The target is the signal recognition particle 19 kDa protein from Caldivirga.

Target sequence: MGKKDYWVVWRINIDSTVSRSNGRVVPRQLAVDKPTLEEIAKAASMLGLKYEAHPEKKHPRHWFEEDYVGCIYVYKVDDYSRRSLIKKLAQIVKSSRRGG

Starting binder sequence: SSLSAREERERAKRVKRIVRKALSEFLSEDNIEEEDYVDFVIGLIKYLSMQVSPKDAQEILNEALQRMAEKKARVKREEEEEKKKKHHQ

Modelled complex:
Amino acid sequence: MGKKDYWVVWRINIDSTVSRSNGRVVPRQLAVDKPTLEEIAKAASMLGLKYEAHPEKKHPRHWFEEDYVGCIYVYKVDDYSRRSLIKKLAQIVKSSRRGG
Amino acid sequence: SSLSAREERERAKRVKRIVRKALSEFLSEDNIEEEDYVDFVIGLIKYLSMQVSPKDAQEILNEALQRMAEKKARVKREEEEEKKKKHHQ
């Protein structure tokens, strides 16, 4: 009951303009320049995952910085770890931009 | 006191109010994980280092840490009370 059944995926987790120390969790070559929560949510939807968008939630480490707001909650499935999920979301967002 | 000292005190008061508000918002969330607390502290240290003297920063940080400890203790007590009610039935 106390353990979350979802992962928190921050917009900055896949942002190529954000350093790893500031919250990027994928290699820069997999990251996307200033991704939007809409793009990340669409990627989650394309994977058939249940999610909730929270564009106003402040990242705990960057609560005083407007550029670091925004997350989606992605409900856990056995197919992914948090890191593997975030990598897959980044790949889809990046592919969607190149493929138009 | 000098104008510089007055300005430092006024800045410290303003920063303290900003931090208290941000902390209250953070602590209002359910299911705050230890990782989130650590992240908030890291961000708080960064923010304070940009805004106030080390002495004022230490004071504000200590207050925030005390409020975080109180929140963690309250959550733990509530969880133990729920266990006792289920077990006692």
């Amino acid at each position: 009951m106390g353990k979350k059944d979802y992962w928190v995926v921050w917009r900055i987790n896949i942002d190529s303009t954000v350093s790893r120390s500031n919250g990027r969790v994928v290699p820069r070559q997999l990251a996307v320049d200033k991704p939007t929560l809409e793009e990340i949510a669409k990627a989650a939807s394309m994977l058939g995952l249940k999610y909730e968008a929270h564009p106003e939630k402040k990242h705990p480490r960057h609560w005083f910085e407007e550029d670091y707001v925004g997350c989606i909650y992605v409900y856990k499935v056995d197919d992914y770890s948090r890191r593997s999920l975030i990598k897959k979301l980044a790949q889809i967002v990046k592919s969607s931009r190149r493929g138009g | 006191s000098s104008l510089s000292a007055r300005e430092e005190r006024e800045r410290a008061k303003r920063v303290k109010r900003i931090v208290r508000k941000a902390l209250s918002e953070f602590l209002s969330e359910d299911n705050i994980e230890e990782e989130d607390y650590v992240d908030f502290v890291i961000g708080l240290i960064k923010y304070l280092s940009m805004q106030v003297s080390p002495k004022d920063a230490q004071e504000i940080l200590n207050e925030a840490l005390q409020r975080m400890a109180e929140k963690k203790a309250r959550v733990k007590r509530e969880e133990e009370e729920e266990k006792k009610k289920k077990h006692h039935q």

Every structure and effect described here is a computed prediction, with no binding measurements behind it.

## Mutant 1

Problem: The starting binder is the first baseline. Its Lys46, in helix 2, packs against target Phe64 and forms a salt bridge with target Glu65. What does changing lysine 46 to tyrosine do?

Solution: Predicted affinity falls sharply, and the change is dropped. No reliable binding pose emerges. Tyrosine removes the positive charge, and its rigid ring may fit poorly where a flexible chain lay.

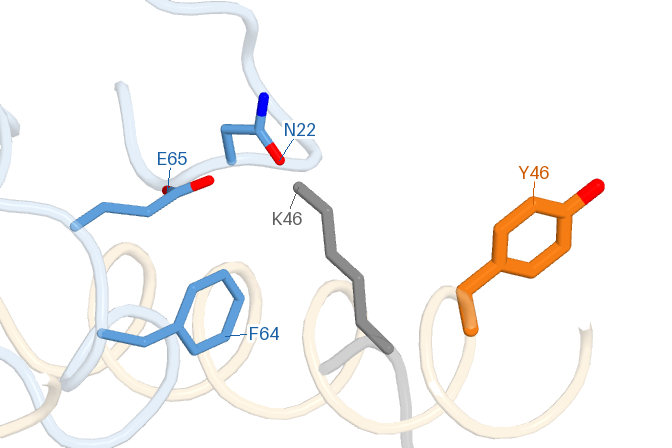
Lysine 46 to tyrosine, overlaid on the baseline pose near target Phe64 and Glu65, with the old side chain gray, the new one orange and target residues blue. Only one of the repeated predictions is pictured each time, with dashes for its possible hydrogen bonds; the text counts only contacts that most of the models share.

## Mutant 2

Problem: Binder Ile18, in helix 1, grazes target Trp63, while Glu33, in a loop, packs and pairs its charge with target Lys4. What follows from changing isoleucine 18 to glutamate and glutamate 33 to phenylalanine?

Solution: Predicted affinity holds about level, so the baseline stays. Glu18 makes no lasting contact, and Phe33 only brushes target Tyr6. The binder shifts, losing contacts such as the salt bridge from its Glu25 to target Lys58, but gaining others, including its Phe26 against target Trp63. These may offset each other.

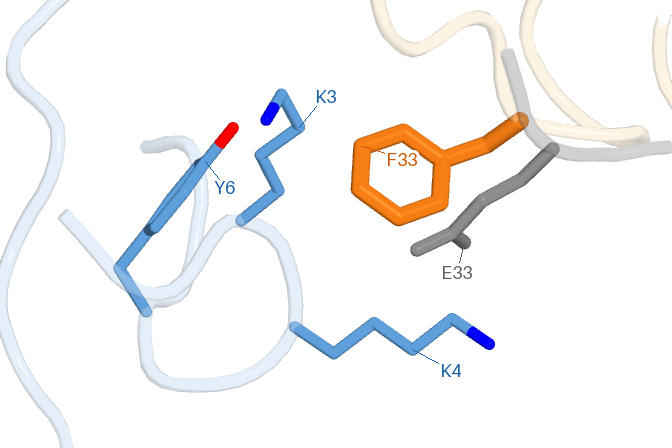
Glutamate 33 to phenylalanine, with target Lys3, Lys4 and Tyr6.

## Mutant 3

Problem: Binder Gly43, in helix 2, lightly touches target Arg61, Trp63 and Phe64. How does changing glycine 43 to tryptophan affect binding?

Solution: The change is predicted to weaken binding greatly and is discarded. The model finds no dependable pose. Glycine has no side chain, so its light contact probably reflects a close approach of the helix, with little room for a large ring.

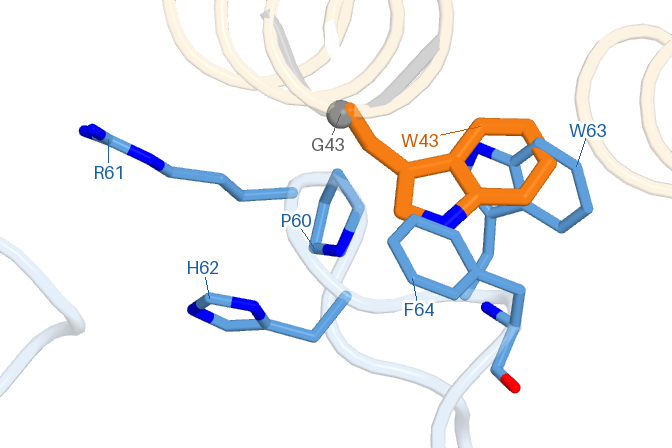
Glycine 43 to tryptophan, overlaid on the baseline pose beside target Pro60 through Phe64.

## Mutant 4

Problem: Binder Asp39, in helix 2, rests against target Pro60 and Arg61. What comes of changing aspartate 39 to glutamate?

Solution: Predicted binding is essentially unchanged, and aspartate stays. Glu39 keeps both contacts and adds a salt bridge to target Arg61. The cost of ordering a longer side chain may cancel that gain.

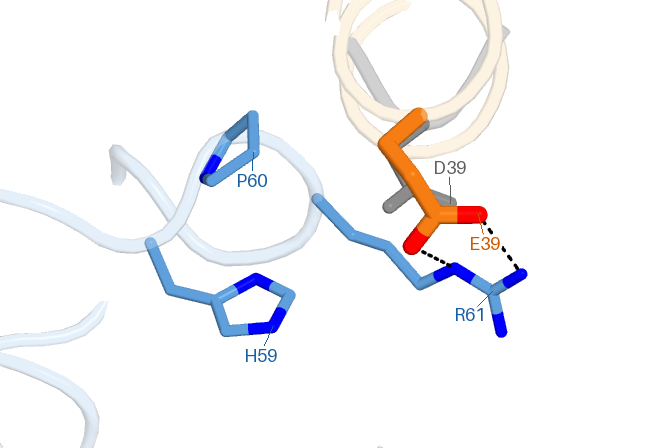
Aspartate 39 to glutamate, with target His59, Pro60 and Arg61.

## Mutant 5

Problem: Binder Ala22, in helix 1, packs against target Trp63, and Phe40, in helix 2, against target Pro60 and Trp63. What if we change alanine 22 to proline and phenylalanine 40 to serine?

Solution: Predicted affinity drops steeply, and neither change is kept. The complex has no trustworthy pose. Proline tends to disrupt helices, and serine removes a broad nonpolar surface, so either could be responsible.

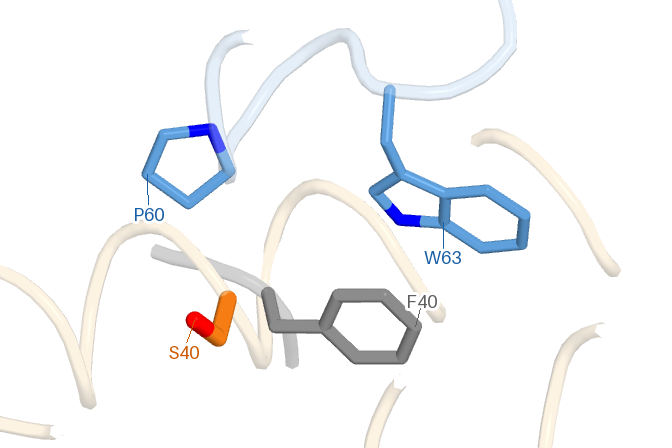
Phenylalanine 40 to serine, with target Pro60 and Trp63.

## Mutant 6

Problem: Binder Phe40 lies against the rings of target Pro60 and Trp63. What does changing phenylalanine 40 to arginine do on its own?

Solution: This mutant is predicted to weaken binding severely and is set aside. No convincing pose is found. The site probably needs nonpolar packing, which a long, charged side chain supplies poorly.

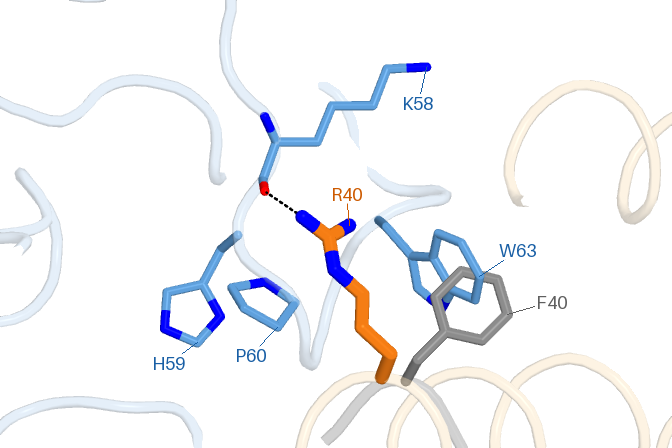
Phenylalanine 40 to arginine, with target Lys58, His59, Pro60 and Trp63.

## Mutant 7

Problem: Binder Gly43 sits just within reach of target Arg61, Trp63 and Phe64. What happens on changing glycine 43 to glutamate?

Solution: A large fall in predicted affinity leaves the baseline in place. The pose is again unresolved, even with a positive arginine nearby. Since both an aromatic and an acidic side chain fare badly, lack of room is the likely shared cause.

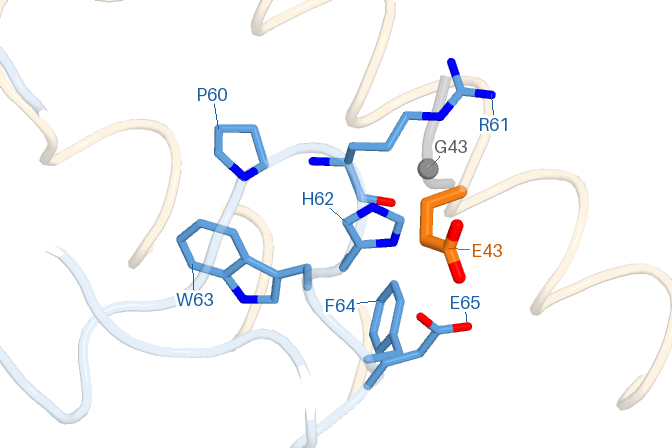
Glycine 43 to glutamate, with target Pro60 through Glu65.

## Mutant 8

Problem: Binder Asp36, in helix 2, forms a salt bridge with target Lys4. What is the effect of changing aspartate 36 to glutamate?

Solution: The change is predicted to strengthen binding, and this mutant becomes the baseline. Glu36 makes the same salt bridge, so the contacts alone do not explain the gain. Its longer reach may ease the geometry, and glutamate generally suits helices better than aspartate.

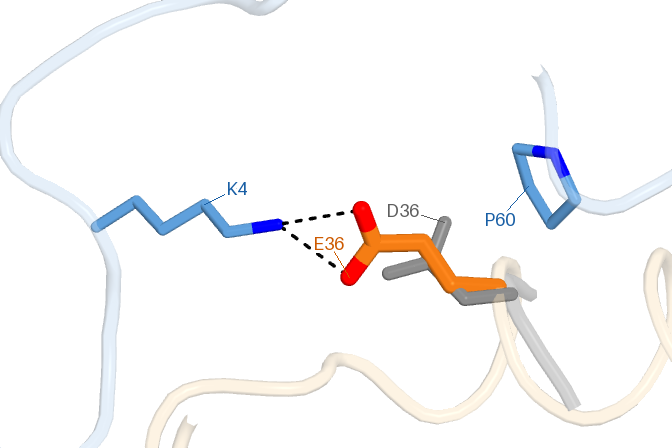
Aspartate 36 to glutamate, with target Lys4 and Pro60.

## Mutant 9

Problem: Binder Leu44, in helix 2, grazes target Trp63, and Glu80, in helix 3, has no lasting target contact. What results from changing leucine 44 to threonine and glutamate 80 to alanine?

Solution: Predicted affinity rises, and both changes join Glu36 in the baseline. Thr44 forms a hydrogen bond with target Trp63, and binder Ile18 and Val19 now pack against that residue too. Ala80 makes no steady contact. A smaller, polar residue at 44 may let the tryptophan settle closer, though neither change is tested alone.

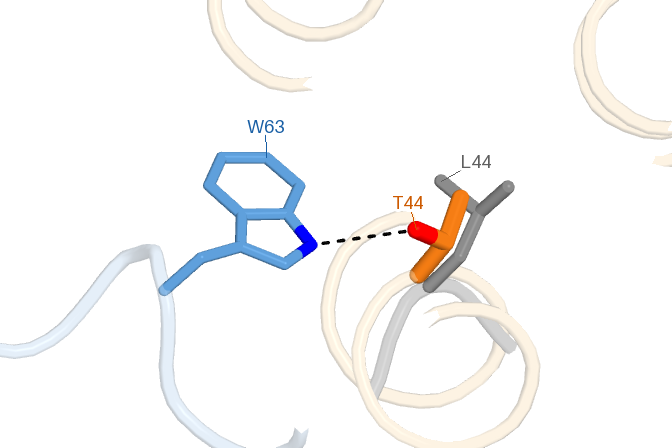
Leucine 44 to threonine, with target Trp63.

## Mutant 10

Problem: Binder Ala22 contacts target Trp63, and Tyr47, in helix 2, lies against target Trp63 and Phe64. How does the design respond to changing alanine 22 to valine and tyrosine 47 to methionine?

Solution: Together they are predicted to weaken binding markedly, and both are dropped. No pose can be assigned with confidence. Branched valine may crowd the tryptophan, or methionine may poorly replace a flat ring; this mutant cannot separate the two.

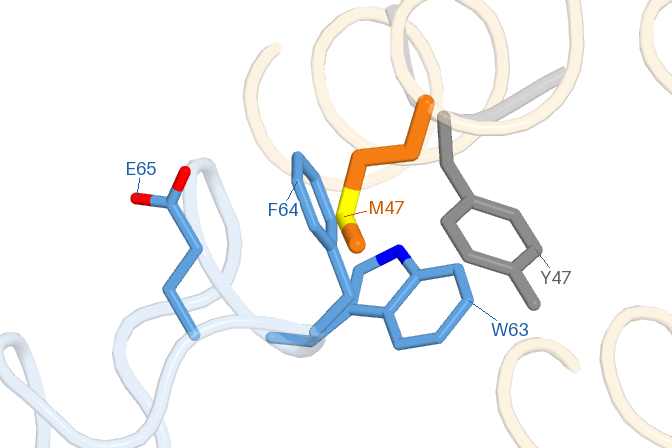
Tyrosine 47 to methionine, overlaid on the baseline pose with target Trp63, Phe64 and Glu65.

## Mutant 11

Problem: Binder Glu59 and Val75, both in helix 3, have no steady contact with the target. What about changing glutamate 59 to serine and valine 75 to alanine?

Solution: Predicted affinity hardly moves, and the baseline stands. Neither new residue engages the target, which probably explains the indifference.

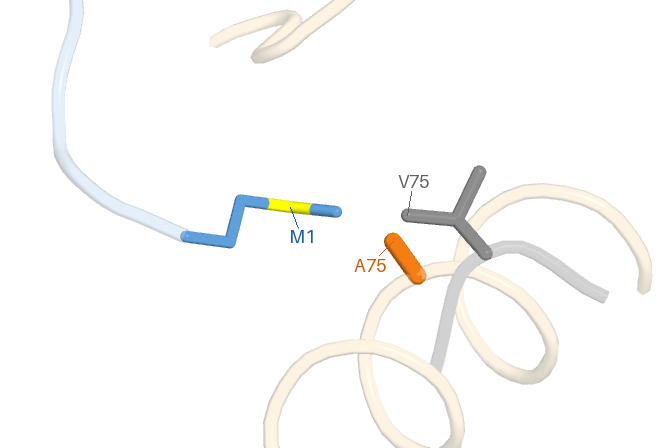
Valine 75 to alanine, with target Met1.

## Mutant 12

Problem: In binder helix 2, Tyr37 packs against target Met1, and Phe40 against target Pro60 and Trp63. What follows from changing tyrosine 37 to leucine and phenylalanine 40 to methionine?

Solution: Binding is predicted to stay much the same, and neither change is adopted. Leu37 lets go of target Met1, Met40 preserves both contacts, and binder Met50 gains one with target Phe64. Set beside the serine and arginine mutants, this suggests that position 40 needs nonpolar bulk but not necessarily a ring.

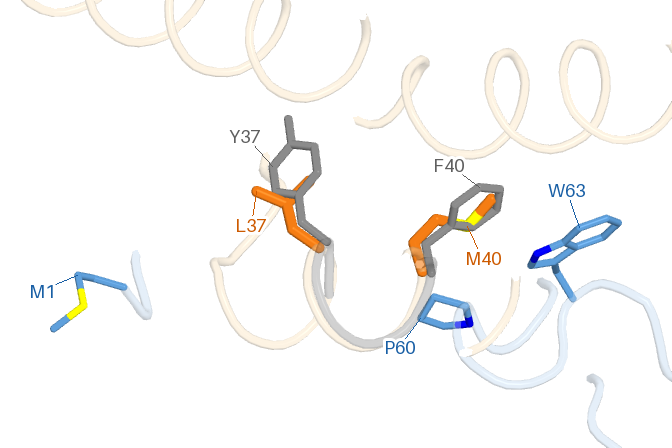
Tyrosine 37 to leucine and phenylalanine 40 to methionine, with target Met1, Pro60 and Trp63.

## Mutant 13

Problem: In this baseline, binder Asp39 packs against target Pro60 and Arg61 and has a salt bridge to the latter. Binder Gly43 skims both, along with target Trp63 and Phe64. What if we change aspartate 39 to tyrosine and glycine 43 to glutamine?

Solution: Predicted affinity falls a long way, so the pair is discarded. No reliable pose remains. Crowding at 43 could suffice, given the earlier mutants there, but losing the charge at 39 may contribute.

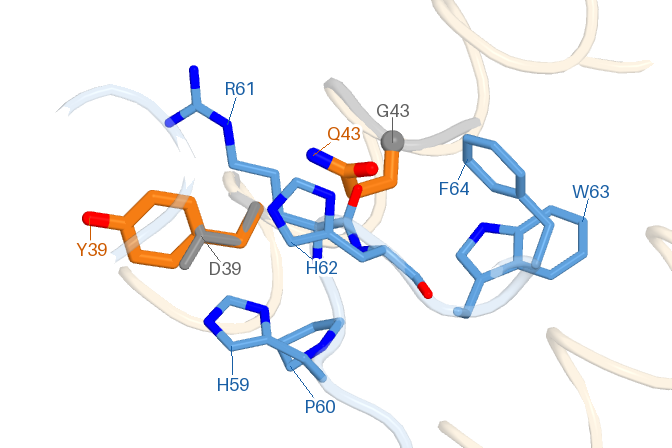
Aspartate 39 to tyrosine and glycine 43 to glutamine, overlaid on the baseline pose with target His59 through Phe64.

## Mutant 14

Problem: Binder Glu29, in a loop, makes a salt bridge to target Lys57 and a hydrogen bond to target Tyr73. Binder Gly43 lightly contacts target Pro60, Arg61, Trp63 and Phe64. What comes of changing glutamate 29 to tryptophan and glycine 43 to tyrosine?

Solution: The pair is predicted to weaken binding substantially and is not kept. Trp29 trades its polar bonds for packing against target Trp10, Lys57, Lys58, Pro60 and Trp63, while Tyr43 meets target Arg61. The binder shifts, and its Tyr37, Ile42 and Lys46 lose their packing. Both the added bulk and the lost polar bonds may matter.

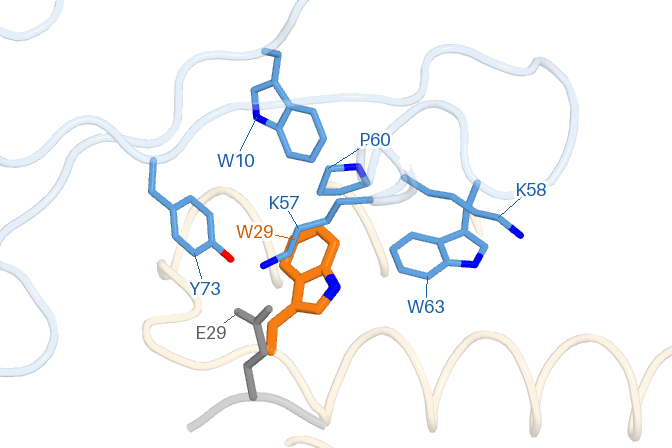
Glutamate 29 to tryptophan, with target Trp10, Lys57, Lys58, Pro60, Trp63 and Tyr73.

## Mutant 15

Problem: Binder Phe26, in helix 1, packs against target Pro60, and Ile42, in helix 2, against target Arg61. What happens on changing phenylalanine 26 to aspartate and isoleucine 42 to arginine?

Solution: Predicted affinity falls heavily, and the baseline is retained. Asp26 touches target Lys58 instead of Pro60, and Arg42 brings a like charge close to target Arg61. The pose shifts, breaking binder Glu25's salt bridge to target Lys58 and binder Asn31's backbone hydrogen bond to target Lys4. Lost nonpolar packing and repulsion are both plausible causes.

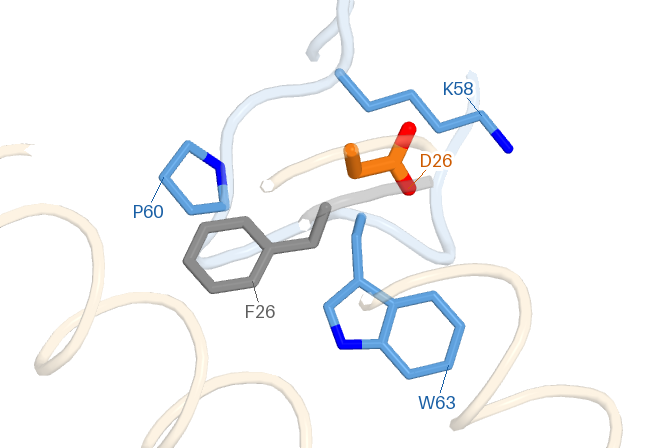
Phenylalanine 26 to aspartate, with target Lys58, Pro60 and Trp63.

## Mutant 16

Problem: Binder Lys16, in helix 1, and Lys55, in helix 3, make no lasting target contact. What does changing lysine 16 to arginine and lysine 55 to glutamate do?

Solution: Predicted affinity is about the same, and the baseline stays. Neither new residue engages the target. Binder Tyr37 and Lys72 lose contact with target Met1, suggesting that this packing counts for little.

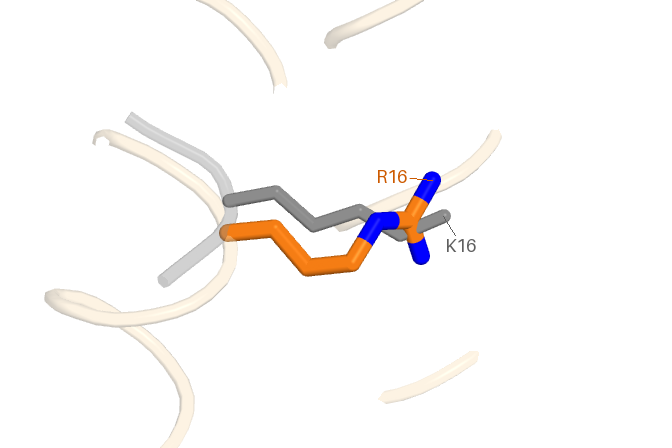
Lysine 16 to arginine, with no target residue near enough to draw.

## What the predictions favor

The best design is mutant 9, which carries aspartate 36 to glutamate, leucine 44 to threonine and glutamate 80 to alanine. It is predicted to bind far more strongly than the starting binder, with a confidently modelled interface.

Final sequence: SSLSAREERERAKRVKRIVRKALSEFLSEDNIEEEEYVDFVIGTIKYLSMQVSPKDAQEILNEALQRMAEKKARVKREEAEEKKKKHHQ

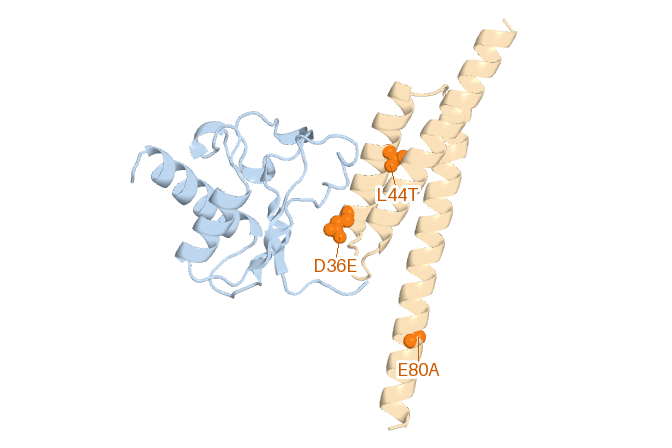
The final complex, with the target pale blue, the binder pale orange and side chains that differ from the start as orange spheres.

The predictions favor a close nonpolar fit around the target loop bearing Pro60, Trp63 and Phe64. Binder Ile18, Val19, Ala22, Phe40 and Tyr47 surround the tryptophan, with Thr44 supplying a hydrogen bond. Binder Phe26 covers the proline, and Lys46 lies against the phenylalanine. Position 40 appears to need a large nonpolar side chain, and position 43 is best left as glycine.

Around this core, the models favor acidic binder residues facing the target's positive charges: Glu25 at Lys58, Glu29 at Lys57, Glu36 at Lys4, and aspartate or glutamate 39 at Arg61.

They argue against added bulk at binder position 43, arginine at 40 and tyrosine at 46. Proline or valine at 22, methionine at 47, aspartate at 26 and arginine at 42 are also suspect, though each appears only alongside another change.